Q: The target is NADH dehydrogenase, or possibly one domain of it: MIDSYDFGEIVIDGRRYFRDLILFPERVESGWWRREGHNLSVEDLEEVLKEKPEILIVGTGYAGLMKVSKEVRDRVKALGIELIVQRTEEACRTYNNLIQSGRKVVAALHLTC

The starting nanobody, numbered sequentially rather than by an antibody scheme, is: QVQLVESGGGMVQPGGSLRLSCAASGFTFSDDYMHWVRRAPGKGPEWVSTISDDGSLISYADSVEGRFTISRDNAKNTLYLQMNSLKPEDTALYYCAKDPSYGHYGYFDYWGQGTQVTVSS

Modelled complex:
């Protein structure tokens, strides 16, 4: 459960994180690295897609500056995964709401712009 | 070594203007998005504005939109923030910060020392 989010900082289950991260069902992967910081690619999501979530939430940053390409949207759709793309503040609220439903949710969150 | 040096702060009355500068060295300035972030007394960092590497993409926090203008001069390796119609709520230490356009760990790599802006009567 995400306790709080602000520019560049997120608290999850009482633990503070300062790097981009992926929330898997049973772990937090801090230090989520992307080749192009403002352009999300399929390669950046390889481990996410292997998890085969029902829902993938992408948080595009505090200012929403990370772009999600058509290639990513098409690949996620082809795998039968519901994609939600939101600014990270809203993405955090959506994640918290959805994990209460018992569905398999993964969130990939960009924490700065 | 990366260095970011802010200047142009000072004391100003409400409604006044200031222009902040950030001199950059030690990296290829034109490759990176640049940011202004501020920290008011007793508060955490607040994002103010971002400008893309070539200046084609600009974004502002709601609290400053319409009053502040970010710009950059890649030939001089300098980032600017023009602040108009200043309010007491704008009182803060203002930092410039960078992240690279290539490779990203999800936080700003480098920050300046900050320049103080004080808006009071």
């Amino acid at each position: 459960m995400i306790d709080s989010y602000d520019f560049g900082e997120i608290v999850i289950d009482g633990r503070r994180y300062f790097r981009d991260l992926i929330l898997f069902p049973e772990r937090v992967e801090s230090g989520w690295w992307r080749r192009e910081g403002h352009n999300l690619s399929v390669e950046d999501l390889e481990e996410v897609l292997k998890e085969k979530p029902e829902i993938l939430i992408v948080g595009t940053g505090y200012a929403g500056l990370m772009k999600v390409s058509k290639e990513v949207r098409d690949r996620v759709k082809a795998l039968g995964i519901e994609l939600i793309v939101q600014r990270t503040e809203e993405a955090c609220r959506t994640y918290n709401n959805l994990i209460q439903s018992g569905r398999k949710v993964v969130a990939a969150l960009h924490l700065t712009c | 070594q990366v260095q970011l040096v802010e200047s142009g702060g000072g004391m100003v009355q409400p409604g006044g203007s200031l222009r902040l500068s950030c001199a950059a060295s030690g990296f290829t300035f034109s490759d990176d998005y640049m940011h202004w972030v501020r920290r008011a007394p007793g508060k955490g960092p607040e994002w103010v504005s971002t400008i893309s590497d070539d200046g084609s993409l600009i974004s502002y926090a709601d609290s400053v939109e319409g009053r502040f203008t970010i710009s950059r001069d890649n030939a001089k390796n300098t980032l600017y923030l023009q602040m108009n119609s200043l309010k007491p709520e704008d009182t803060a230490l203002y930092y410039c910060a960078k992240d690279p356009s290539y490779g990203h760990y999800g936080y700003f790599d480098y920050w300046g020392q900050g320049t103080q802006v004080t808006v009071s009567s």

A: All structures and mutation effects discussed here are computed predictions, not measurements.

Q: Does the binder mutation Ser59Phe improve predicted binding?

A: No, it is predicted to be neither better nor worse, so the starting design remains the parent, the best candidate so far. In CDR2, serine and phenylalanine both rest against target Leu65, and the ring finds no new partner.

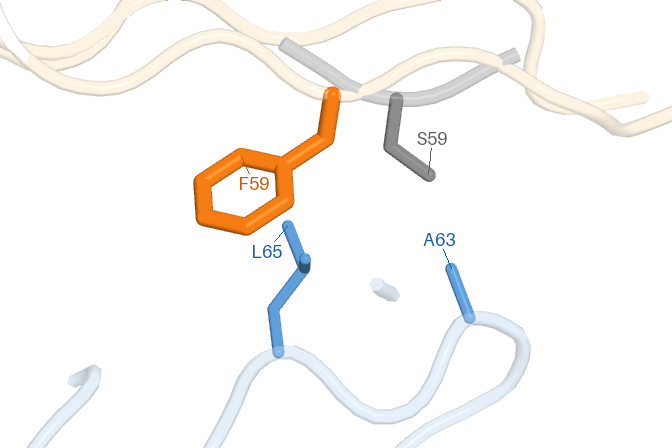
Ser59Phe is shown with the old side chain in gray, the new one in orange, and target Ala63 and Leu65 in blue. Throughout, dashed lines are the polar contacts of just the one model drawn; some don't hold up in repeat predictions, and the text doesn't count them.

Q: How does Gly103Glu look for binding?

A: Poor; predicted binding deteriorates sharply, and the parent stays. This CDR3 glycine forms a backbone-to-backbone hydrogen bond with target Arg35, whereas the mutant cannot be placed reliably. Glutamate might seem a good match for arginine, but the loop may need glycine's small size or flexibility.

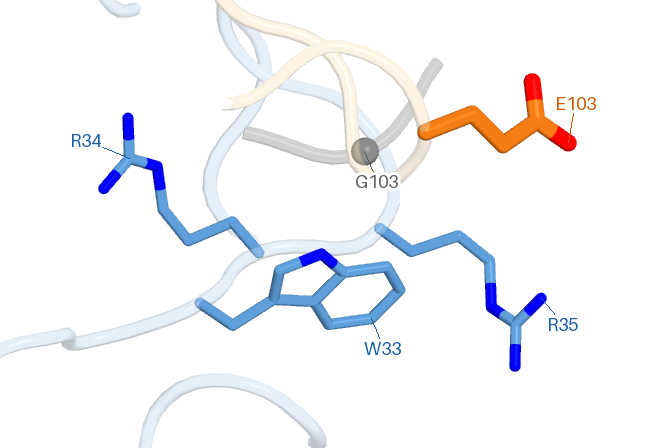
Gly103Glu is overlaid on the parent's pose beside target Trp33, Arg34 and Arg35.

Q: Is Gly106Tyr tolerated without loss of affinity?

A: No, much of the predicted affinity is lost, so glycine stays. This CDR3 residue only grazes target Phe18, Asp20 and Thr112, and with tyrosine no dependable binding arrangement emerges. There is probably too little room for a ring.

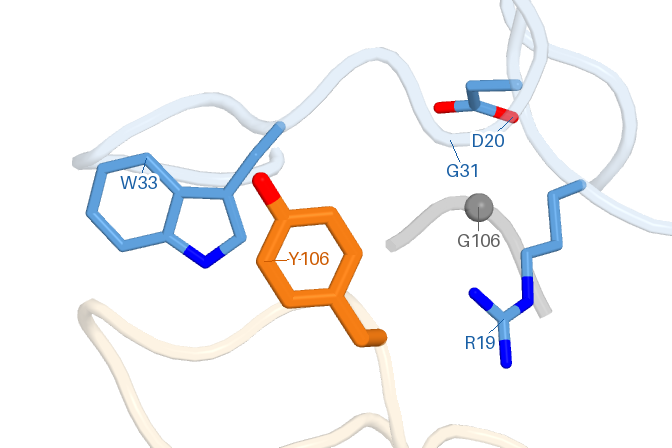
Gly106Tyr is overlaid on the parent's pose near target Arg19, Asp20, Gly31 and Trp33.

Q: Does His104Ser weaken or strengthen the association?

A: It strengthens the modelled association, and this candidate becomes the parent. Serine keeps the CDR3 backbone hydrogen bond to target Arg34 but gives up histidine's contact with target Gly37. The contacts alone don't explain the gain, though a smaller residue may fit more easily.

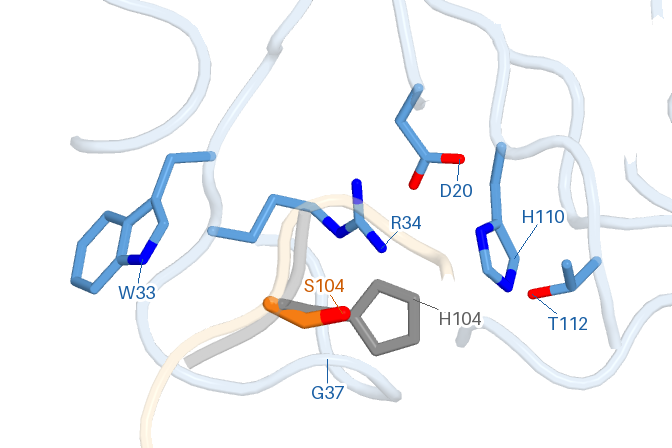
His104Ser is shown with target residues including Trp33, Arg34 and Gly37.

Q: True or false: with Gly103Ile, the nanobody no longer binds as well as the parent.

A: True, it is predicted to bind far less well and is set aside. The pose containing the backbone bond to target Arg35 gives way to an uncertain one. A hydrophobic side chain fares like an acidic one, which suggests a problem of space or backbone shape.

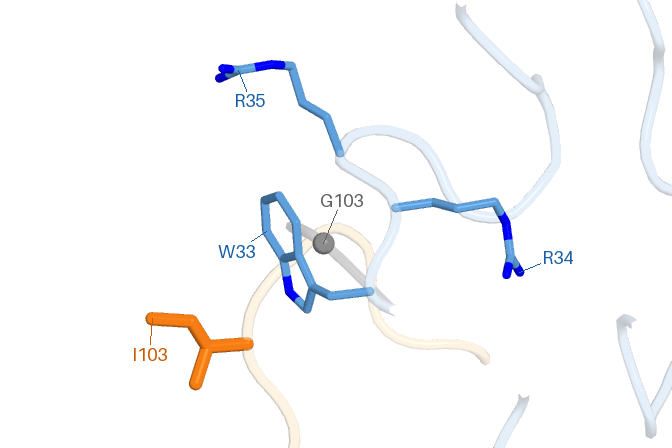
Gly103Ile is superimposed on the parent's pose with target Trp33, Arg34 and Arg35.

Q: Does the Phe108Leu candidate bind less well than the parent?

A: No, about as well in the prediction, and the parent is unchanged. In CDR3, phenylalanine lies against target Phe7 and Cys113, while leucine only brushes that Phe7. Close aromatic packing seems dispensable here.

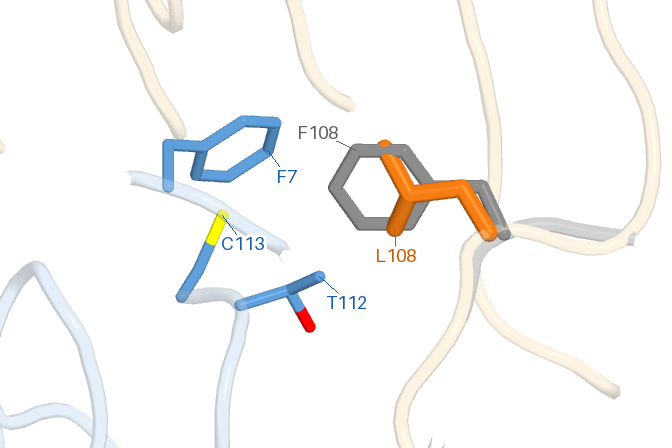
Phe108Leu is shown beside target Phe7, Thr112 and Cys113.

Q: Does Tyr105Pro represent an improvement in binding?

A: No, a large predicted regression, so tyrosine stays. This CDR3 residue nestles against target Arg19, Gly31 and Trp33 and shares a backbone hydrogen bond with target Asp20. The proline candidate has no convincing pose, plausibly because proline lacks both the aromatic ring and a backbone NH.

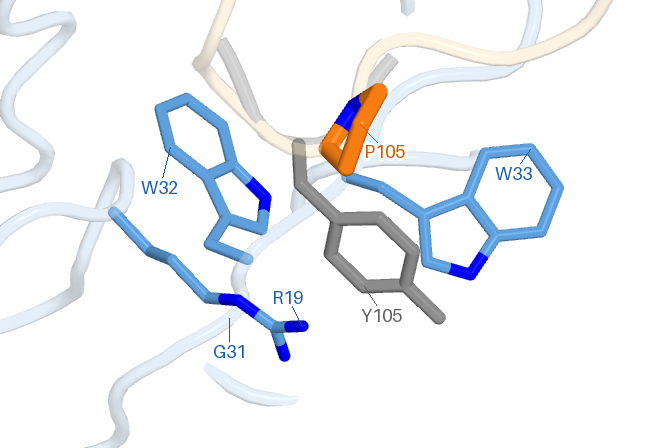
Tyr105Pro is shown with target Arg19, Gly31, Trp32 and Trp33.

Q: How does Asp99Tyr look for binding?

A: Promising: computed binding improves, making this the new parent. Aspartate at this CDR3 position hydrogen-bonds to target His38. Tyrosine instead packs against the target's Gly37, His38 and His110, and hydrogen-bonds to its His110, Thr112 and Cys113 backbone. A ring with a polar tip seems well suited to filling this partly polar site.

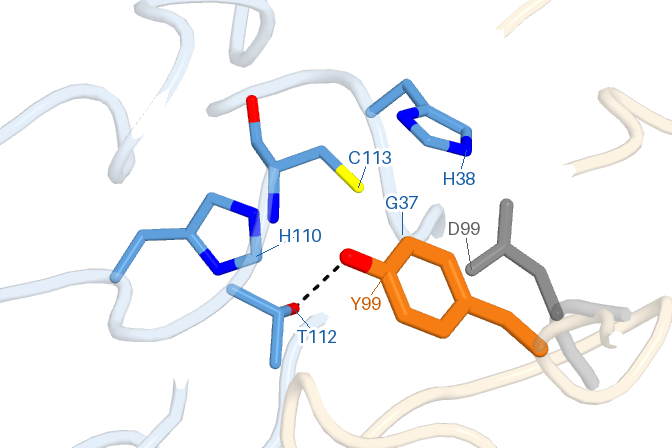
Asp99Tyr is shown among target Gly37, His38, His110, Thr112 and Cys113.

Q: Is Tyr99Thr + Tyr102Glu + Tyr105Phe tolerated without loss of affinity?

A: No, predicted affinity falls steeply, and none of the three is kept. The parent has Tyr99's network, Tyr102 against target Trp33 and Arg35, and Tyr105 against target Arg19, Gly31 and Trp33. With all three CDR3 tyrosines replaced, the placement becomes unreliable, and no single mutation can be blamed.

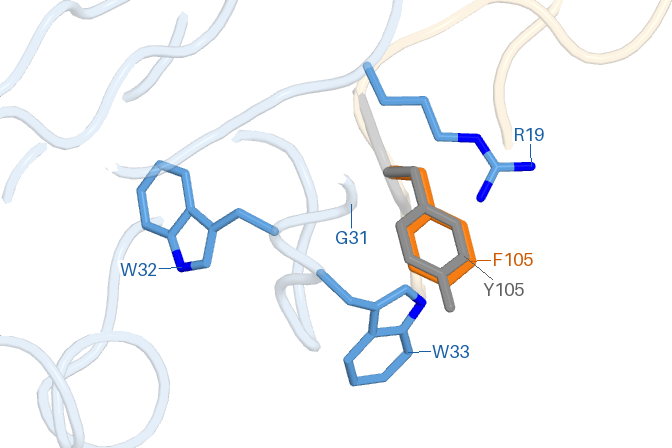
Tyr105Phe is shown near target Arg19, Gly31, Trp32 and Trp33.

Q: Does Tyr107Ile weaken or strengthen the association?

A: It is predicted to strengthen it, and isoleucine is carried forward. The CDR3 tyrosine hardly reaches target Phe18, whereas isoleucine settles against target Arg19. A compact, branched side chain may fit better along the arginine's hydrocarbon stem.

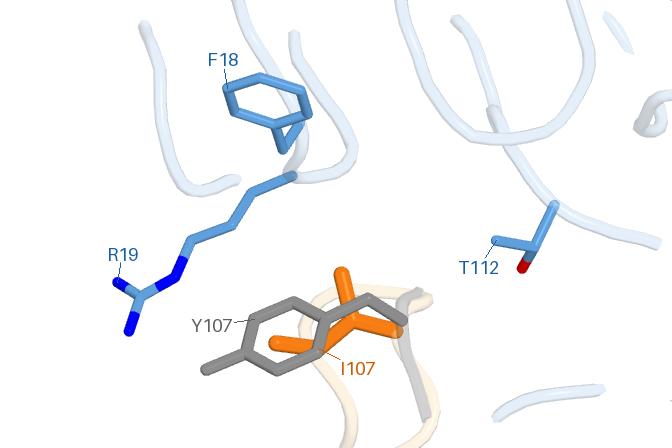
Tyr107Ile is shown beside target Phe18, Arg19 and Thr112.

Q: True or false: with Tyr33Asn + Ile107Val + Phe108Leu, binding falls short of the parent's.

A: False; predicted binding is better, and all three pass into the new parent. In CDR1, Asn33 only skims target His38, where tyrosine packs closely. Val107 keeps the contact with target Arg19, and Leu108 loosens those with target Phe7 and Cys113.

Elsewhere, binder Tyr99 gains packing against the target's Cys113 but loses its Gly37 contact and His110 hydrogen bond, and binder Ser59 no longer rests on target Leu65. These mostly lighter contacts don't explain the gain, and no one mutation can take the credit.

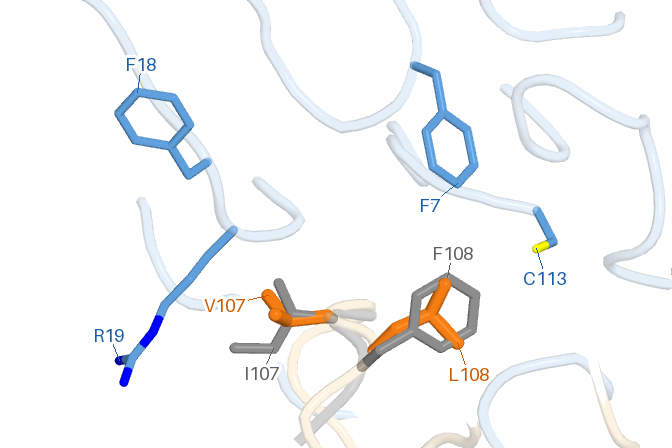
Ile107Val + Phe108Leu is shown with target Phe7, Phe18, Arg19 and Cys113.

Q: Does the Gly103Arg candidate bind less well than the parent?

A: Yes, far less well as modelled, so glycine remains. Arginine leans on target Trp33, but the backbone bond to target Arg35 is gone. Acidic, hydrophobic and basic replacements all fare badly, pointing to a need for glycine itself.

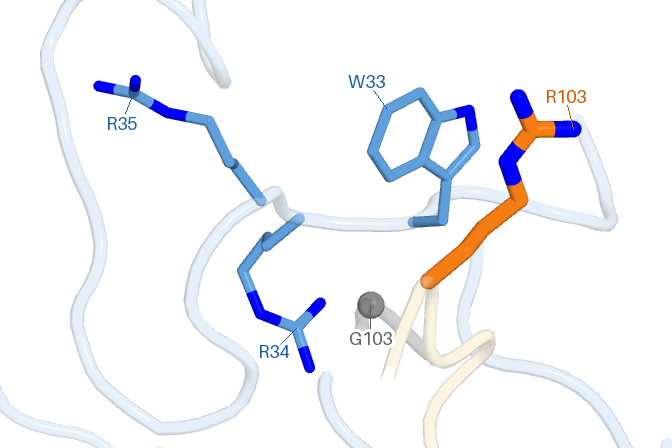
Gly103Arg is shown beside target Trp33, Arg34 and Arg35.

Q: Does Leu57Asn + Tyr102Thr + Gly106Lys improve binding?

A: No, it is a large predicted regression with no trustworthy pose, and the parent stands. In the parent, Leu57 of CDR2 grazes target Lys67, Tyr102 now only brushes target Trp33 and Arg35, and the Gly106 backbone hydrogen-bonds to target Thr112. Given Gly106Tyr, crowding by lysine is plausible, but this candidate doesn't isolate it.

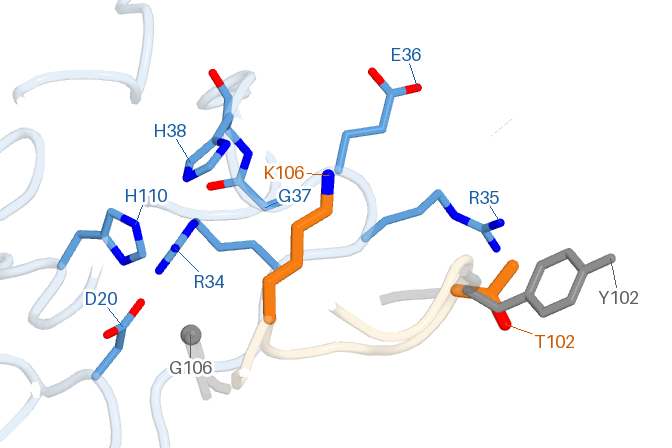
Tyr102Thr + Gly106Lys is overlaid on the parent's pose with target residues including Asp20, Arg35 and His110.

Q: How does Tyr105Pro look on the current parent?

A: Poor; predicted binding again deteriorates greatly, and tyrosine is retained. The parent still packs here against target Arg19, Gly31 and Trp33 and bonds to the target's Asp20 backbone, while the mutant's position is uncertain. The gains elsewhere apparently cannot compensate.

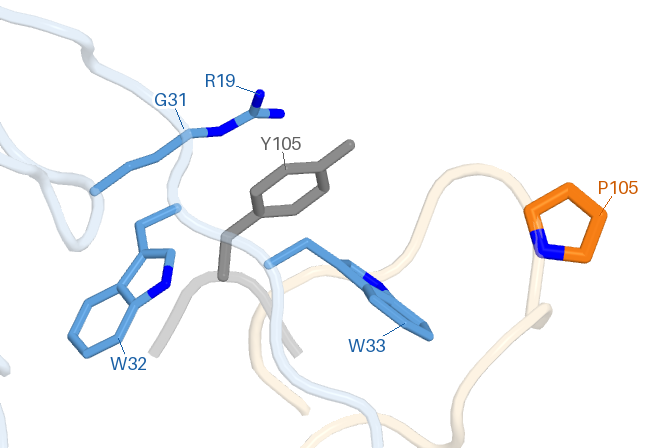
Tyr105Pro is superimposed on the parent's pose with target Arg19, Gly31, Trp32 and Trp33.

Q: Is Tyr99Phe tolerated without loss of affinity?

A: No, computed affinity drops sharply and no clear pose remains, so Tyr99 stays. It packs against the target's His38 and Cys113 and hydrogen-bonds to its Thr112 and Cys113 backbone. Phenylalanine lacks only the hydroxyl, which suggests that those hydrogen bonds are central.

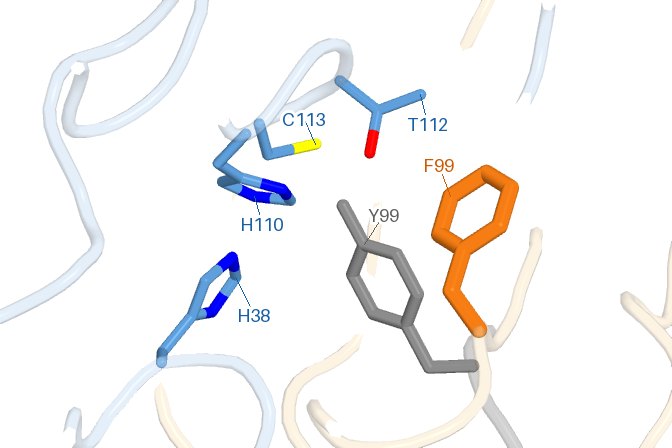
Tyr99Phe is overlaid on the parent's pose among target His38, His110, Thr112 and Cys113.

Q: Does Tyr102Phe weaken or strengthen the association?

A: Neither, by the prediction, so the parent is kept. Tyrosine lightly touches target Trp33 and Arg35, and phenylalanine sits more closely against that arginine. This hydroxyl appears to contribute little.

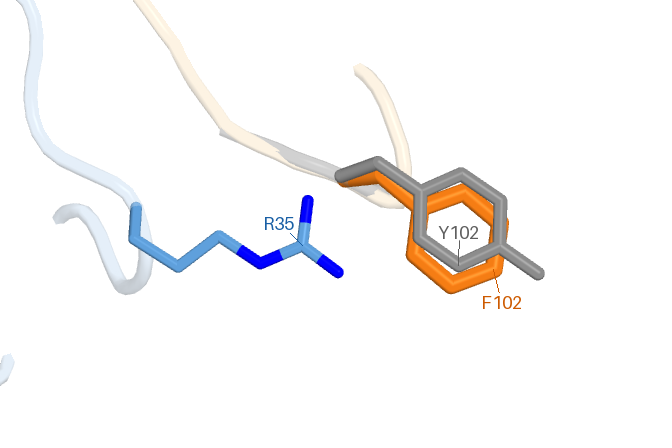
Tyr102Phe is shown beside target Arg35.

Q: True or false: with Leu57Phe, the nanobody no longer binds as well as the parent.

A: False; it is expected to bind about as well, and the parent stays. A glancing contact with target Lys67 becomes packing against target Leu65. As with Ser59Phe, placing a ring by that leucine brings no evident benefit.

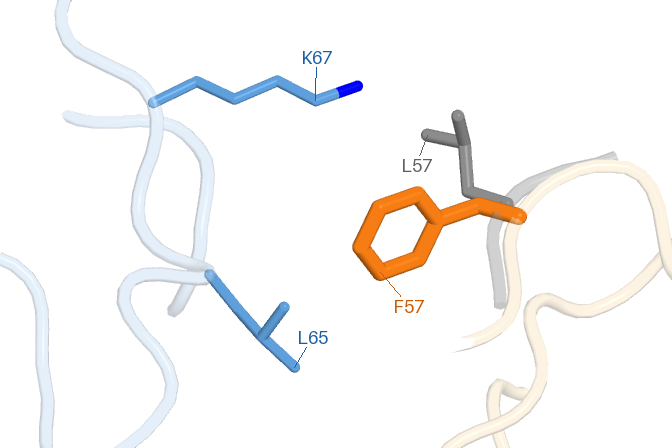
Leu57Phe is shown with target Leu65 and Lys67.

Q: Does Ser52Asp + Ser104Glu + Tyr105Glu bind less well than the parent?

A: Yes, far less well in the prediction, and it is dropped. Ser52 in CDR2 has no consistent target contact, but binder Ser104 and Tyr105 pair their backbones with target Arg34 and Asp20, respectively. The mutant has no reliable pose. Lost ring packing or repulsion from target Asp20 could contribute, though the three effects cannot be separated.

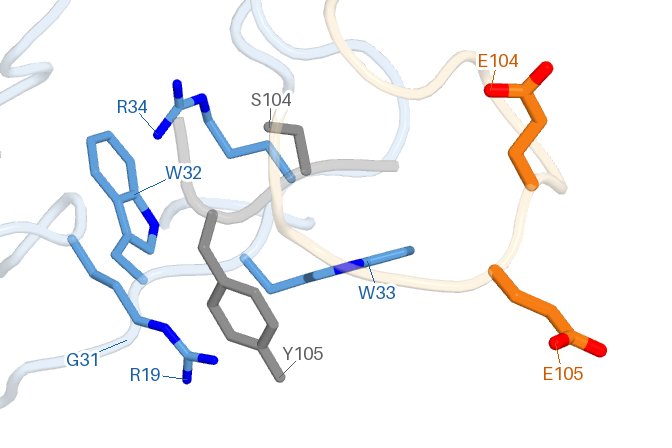
Ser104Glu + Tyr105Glu is overlaid on the parent's pose near target Arg19, Gly31, Trp32, Trp33 and Arg34.

Q: Which candidate ranks highest overall?

A: The one carrying Tyr33Asn + Asp99Tyr + His104Ser + Tyr107Val + Phe108Leu relative to the start. It has a confidently modelled interface and is predicted to bind far better than the starting design.

Its sequence is: QVQLVESGGGMVQPGGSLRLSCAASGFTFSDDNMHWVRRAPGKGPEWVSTISDDGSLISYADSVEGRFTISRDNAKNTLYLQMNSLKPEDTALYYCAKYPSYGSYGVLDYWGQGTQVTVSS

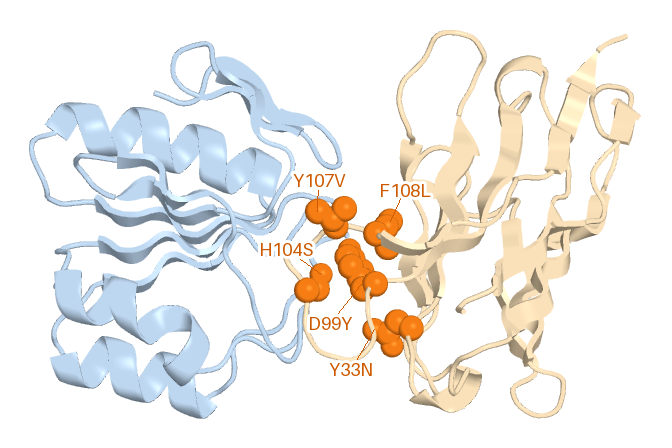
The whole complex shows the target in pale blue and the binder in pale orange, with side chains that differ from the start as orange spheres.

Q: What does this target want from a binder?

A: The predictions favor a CDR3 that hydrogen-bonds through its backbone to the target's loops: binder Gly103, Ser104, Tyr105 and Gly106 meet target Arg35, Arg34, Asp20 and Thr112, respectively. Among binder side chains, they favor tyrosine at 99 for bonding to target Thr112 and Cys113, tyrosine at 105 against target Arg19, Gly31 and Trp33, serine over histidine at 104, and isoleucine or valine at 107 beside target Arg19.

Binder His35, Val37, Pro45, Trp47 and Thr50 together cover target Phe7, Tyr62, Ala63, Leu65 and Cys113, though no candidate tests them. Binder positions 57, 59 and 102 accept phenylalanine, and 108 accepts leucine, with little predicted change. The predictions argue against replacing Gly103, adding bulk at 106, putting proline at 105 or removing the hydroxyl of Tyr99.